# Tuning a nanobody against an anti-sigma factor antagonist

The target is an anti-sigma factor antagonist from Planctomycetota, possibly one domain of the protein: MQIDVQHHGAIPVVRAFGDLTGGNNTLLVDEVVKLLDQGKTRLVLDLSHVAFIGSLGIGDLVRVVTQANSMGGKVILAALSPFVDGVLKTTKLDRFFDVSPSVDEAVGRIGK

The starting binder is a 112-residue nanobody (VHH): EVQLVESGGGLVQAGGSLRLSCVASGINIKLSMLAWYRQPPGNERDWVATIYLDKTAYADSVKGRFTVSRDNAKNTLYLQMNSLEPEDTATYYCWDYVRAIWGQGTLVTVSS

Computed backbone of the complex, before any changes:
């Protein structure tokens, strides 16, 4: 798992590379928490390079979303792979998350 | 330490009702995304229902018959199960997505 953070204006776009397996790999959660602590509580999570997600990885997504919400912020999950999208739909987690088909669409509406 | 403890399982006739409880300690359930899963004998755990803030979602097989709810003052998650069918026979687990922790489970047996 590698993380890259880019900014589109004031909006951080956190890009994850590799599988979301959770457990000992806390890199995604740590990077998002760092941004939240800096007051950047509205952000986009780019999952376009994430081909697989496990149950602990779902936990990481839930953790970042719920932490941002608790601070009055928002996380949009963008550009889900077909497998990740399918996992969220099977458990209907897509009803609890704000999901976007693309990073550009997500950035466009999270800044407003 | 985070713990989830389920109770309320038992033997019930088809068409009957049960209310399961999941008492949480070490977390504030108001801020968490919580779910019920079930594991039928000899099978894998299947998602049943999820609650987060004011939103709920249900597996298609239980929609209209089961209701997930919580009591924030008692730090307790509930599953009201109505119109039970033999196919509902399973060990029922509560799950905290934020902490990625399971309860120990409570057995529900539905006889015809």
């Amino acid at each position: 798992m590698q993380i890259d953070v880019q900014h589109h204006g004031a909006i951080p776009v956190v890009r994850a590379f590799g599988d979301l397996t959770g457990g000992n790999n806390t890199l995604l959660v740590d990077e998002v928490v760092k941004l939240l602590d800096q007051g950047k509580t509205r952000l986009v999570l780019d999952l376009s390079h994430v081909a697989f997600i496990g149950s602990l990885g779902i936990g990481d997504l839930v953790r970042v979303v719920t932490q941002a919400n608790s601070m009055g912020g928002k996380v949009i999950l963008a550009a889900l792979s077909p497998f990740v999208d399918g996992v969220l739909k099977t458990t209907k987690l897509d009803r609890f998350f704000d999901v976007s088909p693309s990073v550009d669409e997500a950035v466009g509406r999270i800044g407003k | 330490e985070v713990q989830l403890v389920e109770s309320g399982g038992g033997l019930v006739q088809a068409g009957g009702s049960l209310r399961l409880s999941c008492v949480a300690s070490g977390i504030n359930i108001k801020l968490s995304m919580l779910a019920w899963y079930r594991q039928p004998p000899g099978n894998e755990r299947d998602w049943v229902a999820t609650i987060y803030l004011d939103k709920t979602a249900y597996a298609d097989s239980v929609k209209g018959r089961f209701t997930v709810s919580r009591d924030n003052a008692k730090n307790t998650l509930y599953l009201q199960m109505n119109s039970l069918e033999p196919e509902d026979t399973a060990t029922y687990y509560c799950w905290d997505y934020v902490r990625a922790i399971w309860g120990q489970g409570t057995l529900v047996t539905v006889s015809s």

The site combines a helical stretch of the target, from Ser55 to Asn69, with a mostly loop segment from Thr91 to Phe97. Nonpolar side chains such as Val62, Leu93 and Phe96 lie among polar and charged ones. Nanobody numbering is sequential, not an antibody scheme.

Every structure and binding effect here comes from computer prediction, not measurement. Each variant is built from the best design so far, the current lead, and compared with it.

## T50S and A100D

What is the expected affinity change for the T50S, A100D variant?

Prediction: A large decrease.

The binder's Thr50, in CDR2, rests against the target's Phe96, while Ala100, in CDR3, grazes the target's Leu56. Serine gives up a methyl group, and aspartate brings charge near a nonpolar side chain. Either could hurt, but the variant has no reliable modelled pose to inspect. Both swaps are dropped.

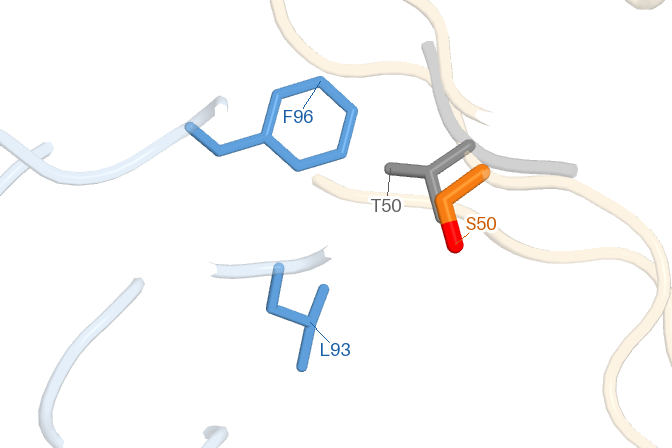
T50S near the target's Leu93 and Phe96, with the old side chain gray, the new one orange and target residues blue. Throughout, dashed lines are the polar contacts of just the one model drawn; the description keeps to bonds found in a majority of the models.

## T50V and Y52H

What's the likely effect of T50V with Y52H?

Prediction: Likely a severe loss in binding.

In the current lead, CDR2's Tyr52 lies against the target's Thr66 and Phe96 and hydrogen-bonds to its Asn69. Histidine is shorter and may not bridge them, while valine keeps Thr50's shape but lacks its hydroxyl. No convincing complex emerges, and neither swap is kept.

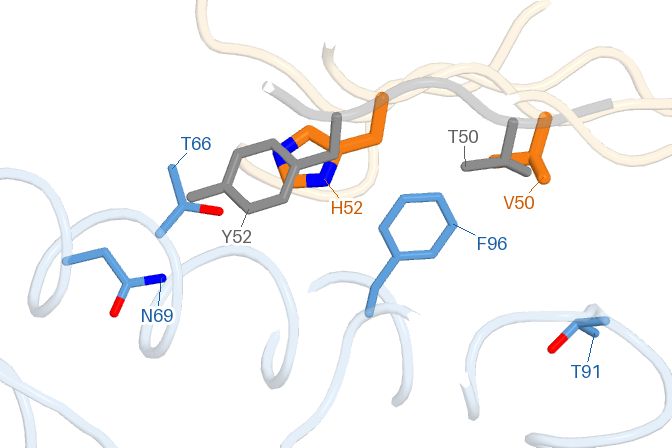
Y52H and T50V with the target's Thr66, Asn69, Thr91 and Phe96.

## R99N and A100K

Is the R99N, A100K variant predicted to bind more strongly than the current lead, or more weakly?

Prediction: More strongly.

In CDR3, Arg99 has no stable contact, and Asn99 only brushes the target's Arg63. Lys100 reaches further than alanine, lying along the target's Leu56 and Gly59, hydrogen-bonding to the Leu56 backbone and forming a salt bridge with the target's Asp60. The binder's Val98 also settles against the target's Val62 and Arg63.

The new contacts may help, as may removing a positive charge near Arg63. This variant becomes the current lead.

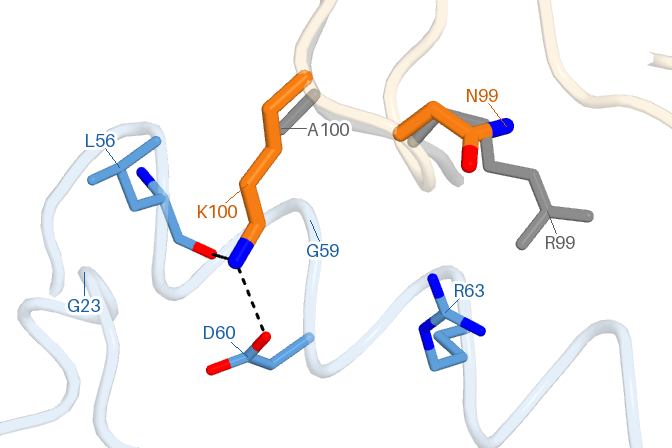
A100K and R99N with the target's Leu56, Gly59, Asp60 and Arg63.

## N28P, M33A and Y52W

What is the predicted binding consequence of N28P, M33A and Y52W?

Prediction: Improvement.

Trp52 trades tyrosine's bond to the target's Asn69 for one to Thr66, and spreads across the target's Val62, Val65, Phe96 and Phe97. In CDR1, Met33 lies against Val62 and Phe96, whereas Ala33 only skims Val62, perhaps making room for the larger ring. Position 28 has no steady contact either way.

The pose shifts too. The binder's Leu53 meets the target's Asn69 and its Tyr97 bonds to the target's Thr91 backbone, while its Trp47, Ala57 and Tyr58 lose contacts with Thr91 or Lys92. All three swaps carry forward.

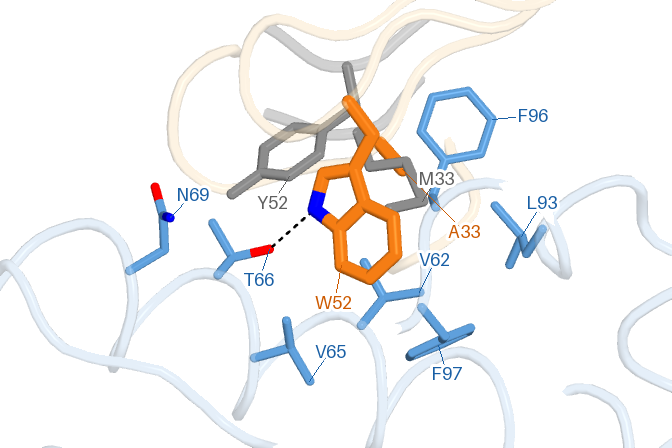
Y52W and M33A with target residues including Val62, Val65, Thr66, Phe96 and Phe97.

## S32N, W52Y and K100A

What is the expected affinity change with S32N, W52Y and K100A?

Prediction: An increase.

Tyr52 loses the target's Val65 but keeps Val62, Phe96, Phe97 and the bond to Thr66, adding bonds to the backbone of Val62 and Thr66. In the current lead, Lys100 no longer makes its salt bridge, and alanine touches the same target residues, Ser55 and Leu56.

In CDR1, Asn32 loses serine's faint contact with Thr66. The binder's Ala33 and Val98 gain packing on the target's Val62 and Arg63, respectively. No single swap can be credited, and all three join the lead.

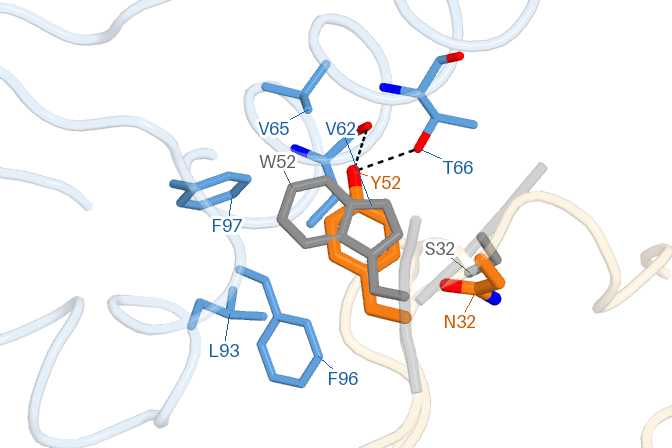
W52Y and S32N with target residues including Val62, Thr66, Phe96 and Phe97.

## K55G and N99S

What's the likely effect of K55G with N99S?

Prediction: Likely a large loss in binding.

CDR2's Lys55 leans on the target's Phe96, while Asn99 only brushes the target's Leu56 and Arg63. Glycine removes lysine's packing surface and can loosen a loop, making it the more plausible culprit, though the variant yields no trustworthy pose. The lead stands.

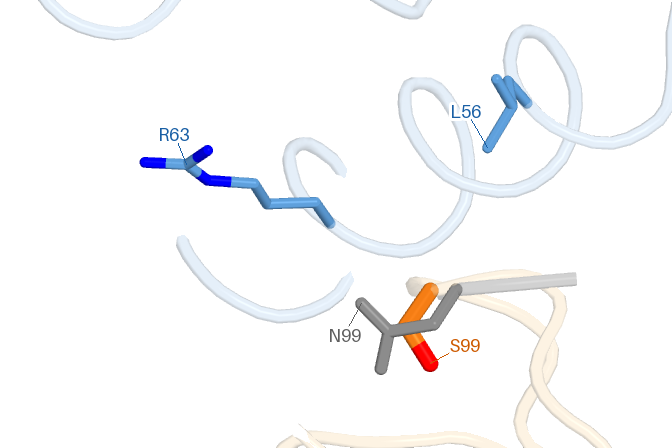
N99S near the target's Leu56 and Arg63.

## I29V and Y52W

Is the I29V, Y52W variant predicted to be a stronger binder than the current lead, or a weaker one?

Prediction: A stronger binder.

Trp52 gives up tyrosine's bonds to the target backbone, keeps the one to Thr66, and adds the target's Val65 and Leu93 to its packing on Val62, Phe96 and Phe97. Broader nonpolar coverage may explain the gain. Yet tyrosine also featured in an improvement, and CDR1's Val29, though without steady target contact, could act indirectly. Both swaps are kept.

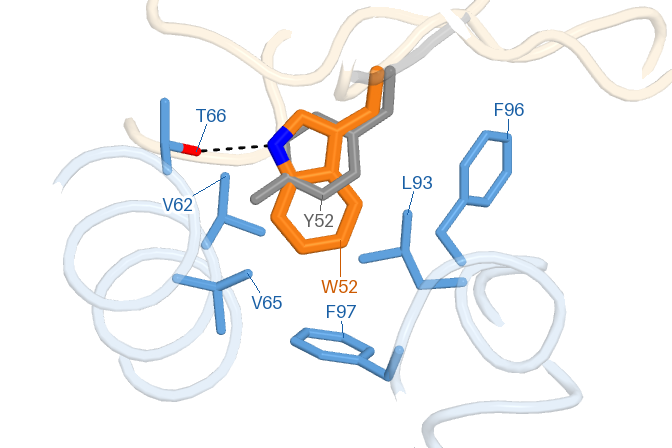
Y52W with the target's Val62, Val65, Thr66, Leu93, Phe96 and Phe97.

## W52L and N99W

What do W52L and N99W mean for predicted binding?

Prediction: Decline.

Leu52 touches only the target's Thr66 and Phe96, losing the hydrogen bond and the rest of the nonpolar patch. It seems too short to replace tryptophan. Trp99, for all its size, merely grazes the target's Leu56 and Arg63. The binder's Leu53 gains contact with Thr66, but the variant is set aside.

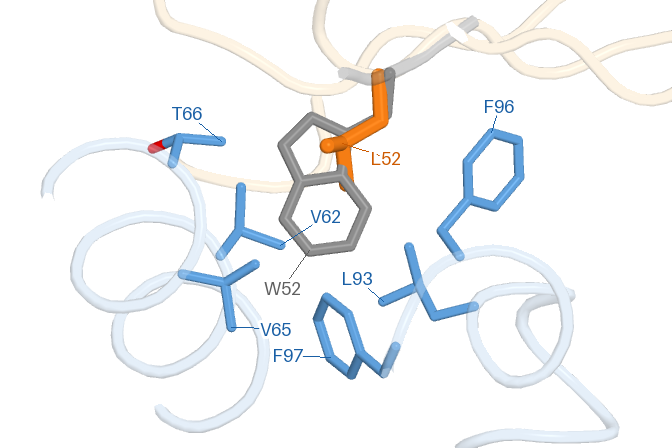
W52L with target residues including Val62, Thr66, Phe96 and Phe97.

## L53A and A57E

What is the expected affinity change for the L53A, A57E variant?

Prediction: A decrease.

In CDR2, Glu57 keeps alanine's contacts with the target's Arg95 and Phe96 and adds a salt bridge to Arg95. The binder's Lys55 also bonds to the Arg95 backbone. However, Ala53 loses leucine's hold on the target's Asn69, and the binder's Val98 leaves the target's Arg63.

Salt bridges must repay the cost of shedding water, so this one may not offset the lost packing. Neither swap stays.

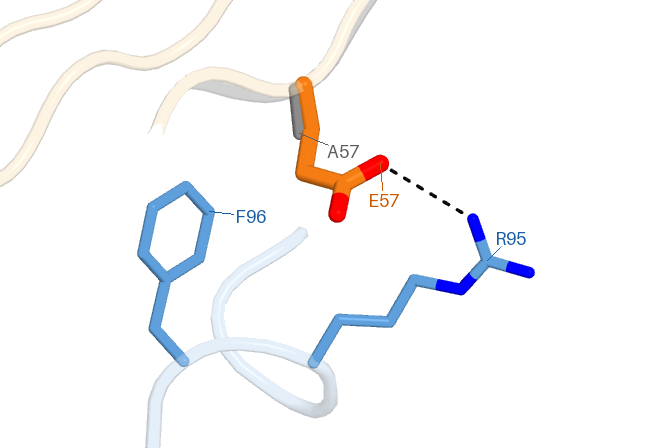
A57E beside the target's Arg95 and Phe96.

## L31P and Y97N

What's the likely effect of L31P with Y97N?

Prediction: Likely a steep loss in binding.

CDR1's Leu31 sits against the target's Thr66. CDR3's Tyr97 covers the target's Thr91 and Leu93 and bonds to the Thr91 backbone. Proline could distort CDR1, and small, polar asparagine offers little in place of a ring. The variant finds no dependable pose and is discarded.

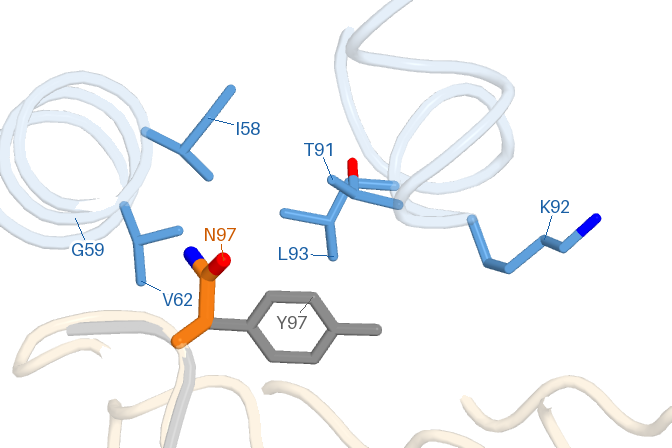
Y97N near the target's Thr91, Lys92 and Leu93, with the variant laid onto the earlier design's pose.

## W52M and Y97F

Is the W52M, Y97F variant predicted to bind more strongly than the current lead, or more weakly?

Prediction: Neither; about equally.

Met52 loses the target's Leu93 and the bond to Thr66 but still spans Val62, Val65, Thr66, Phe96 and Phe97. Phe97 of the binder keeps tyrosine's packing on the target's Thr91 and Leu93, without its hydrogen bond. The binder's Leu31 gains a backbone bond to Thr66, and its Leu53 packs there too.

This suggests that coverage matters more than the two lost bonds, although the new contacts may compensate. The lead is unchanged.

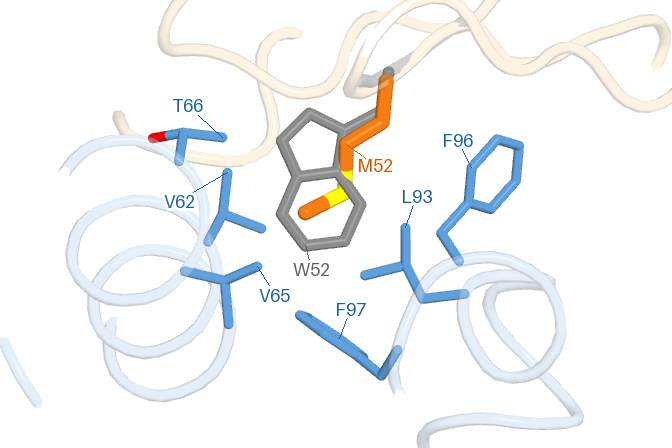
W52M with target residues including Val62, Val65, Thr66, Phe96 and Phe97.

## W52V, V98Q and A100Y

What is the predicted binding consequence of W52V, V98Q and A100Y?

Prediction: Collapse.

Valine is far too small to cover Trp52's patch. Gln98 puts a polar group where valine meets the target's Val62 and Arg63, and Tyr100 adds bulk by the target's Ser55 and Leu56. Any of these could contribute to the large loss, and no credible pose remains to separate them. None is kept.

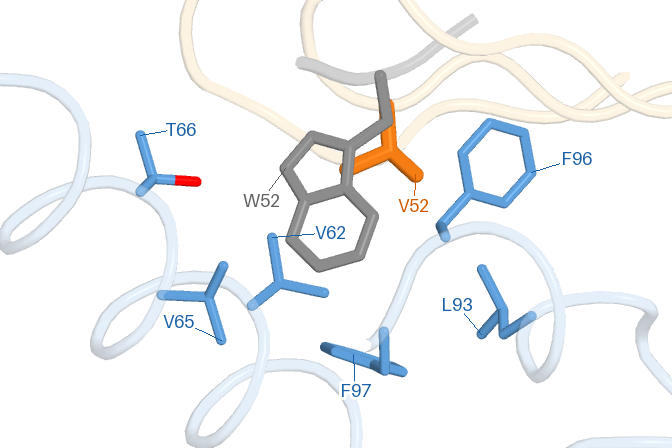
W52V with target residues including Val62, Val65, Leu93 and Phe96.

## Y58K, Y97I and N99K

What is the expected affinity change with Y58K, Y97I and N99K?

Prediction: A large decrease.

Ile97 keeps the target's Leu93 but loses both packing and bonding with Thr91, and the binder's Ala100 lifts away from the target's Ser55 and Leu56. Like the residues they replace, CDR2's Lys58 and CDR3's Lys99 only graze the target's Arg95 and Leu56, respectively.

Losing the ring may unseat CDR3, and extra positive charge may suit this arginine-bearing site poorly. The lead stands.

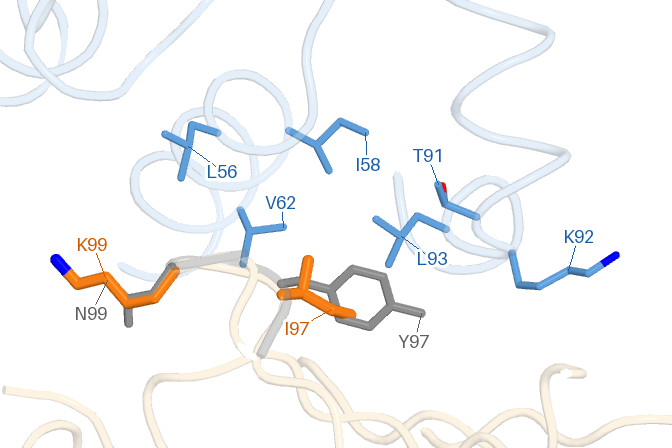
Y97I and N99K with target residues including Leu56, Thr91 and Leu93.

## K55L and A57Q

What's the likely effect of K55L with A57Q?

Prediction: Likely a loss in binding.

Leu55 still rests on the target's Phe96, and Gln57 still meets the target's Arg95 and Phe96. With the same partners before and after, the contacts don't explain the loss. Both swaps are dropped.

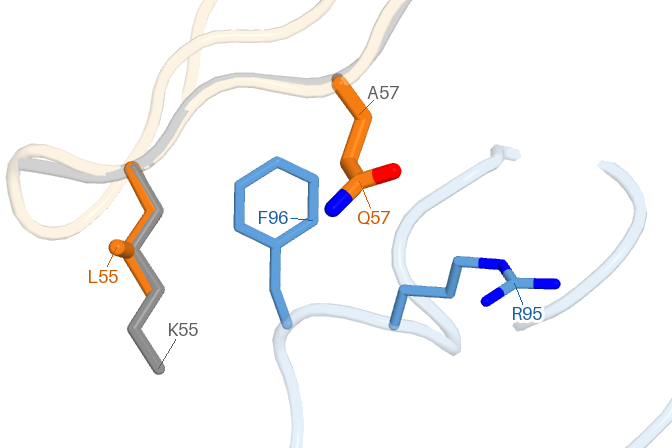
A57Q and K55L beside the target's Arg95 and Phe96.

## L31R, K55F and T56F

Is the L31R, K55F, T56F variant predicted to be a stronger binder than the current lead, or a weaker one?

Prediction: A much weaker one.

Arg31 keeps leucine's contact with the target's Thr66, and Phe55 keeps lysine's with the target's Phe96. CDR2's Phe56, like threonine, only skims Phe96. The added rings find no new partners, and the contacts leave the drop unexplained. The lead stays.

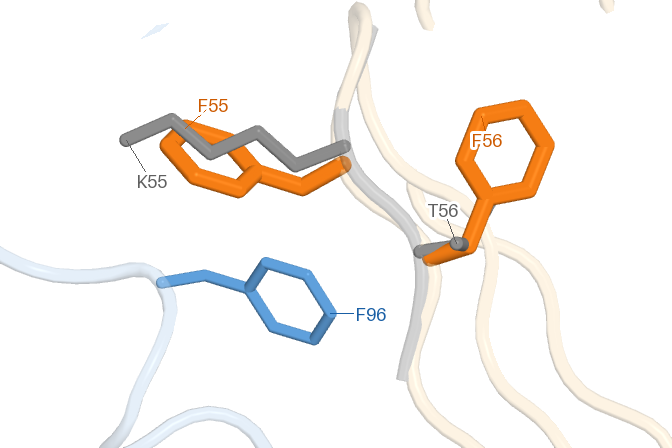
K55F and T56F near the target's Phe96.

## T50Y and V98I

What do T50Y and V98I mean for predicted binding?

Prediction: Decline, and a large one.

Tyr50 keeps the target's Phe96 and also reaches its Lys92, while Ile98 retains valine's contacts with the target's Val62 and Arg63. Nothing is visibly lost. Both side chains grow, so crowding is possible, but the contacts don't establish it. Neither swap is kept.

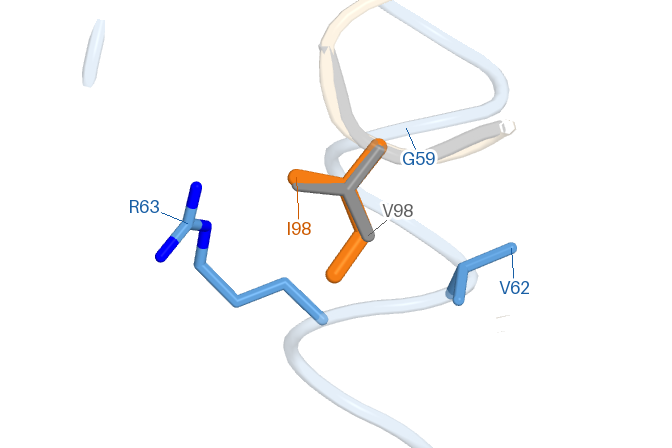
V98I with the target's Gly59, Val62 and Arg63.

## What this target wants

The best design overall is the I29V, Y52W variant: EVQLVESGGGLVQAGGSLRLSCVASGIPVKLNALAWYRQPPGNERDWVATIWLDKTAYADSVKGRFTVSRDNAKNTLYLQMNSLEPEDTATYYCWDYVNAIWGQGTLVTVSS

It differs from the start by N28P, I29V, S32N, M33A, Y52W and R99N. Its modelled interface is confident, and it is predicted to bind far better than the starting nanobody.

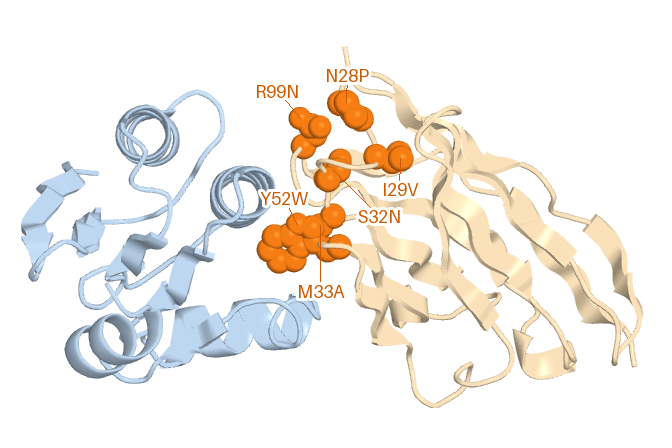
The whole final complex, with the target pale blue, the binder pale orange and side chains that differ from the start as orange spheres.

The predictions favor a large side chain at binder position 52, spanning the target's Val62, Val65, Phe96 and Phe97. Tryptophan, tyrosine and methionine can each do so, while variants with leucine, valine or histidine fare worse. At binder position 97, they favor an aromatic ring over the target's Thr91 and Leu93, with the hydroxyl apparently optional.

Around these anchors, the favored binder places Thr50, Lys55 and Ala57 against the target's Phe96, Leu31 on Thr66 and Leu53 on Asn69. Its compact Ala33 and Val98 meet Val62, and Ala100 meets Ser55 and Leu56.

The predictions discourage shrinking the anchors, replacing Thr50 or Lys55, and adding bulk or charge at the rim without a clear partner. Even a new salt bridge is no guarantee of a predicted gain. Because the swaps always come in groups, these preferences are inferences about individual positions.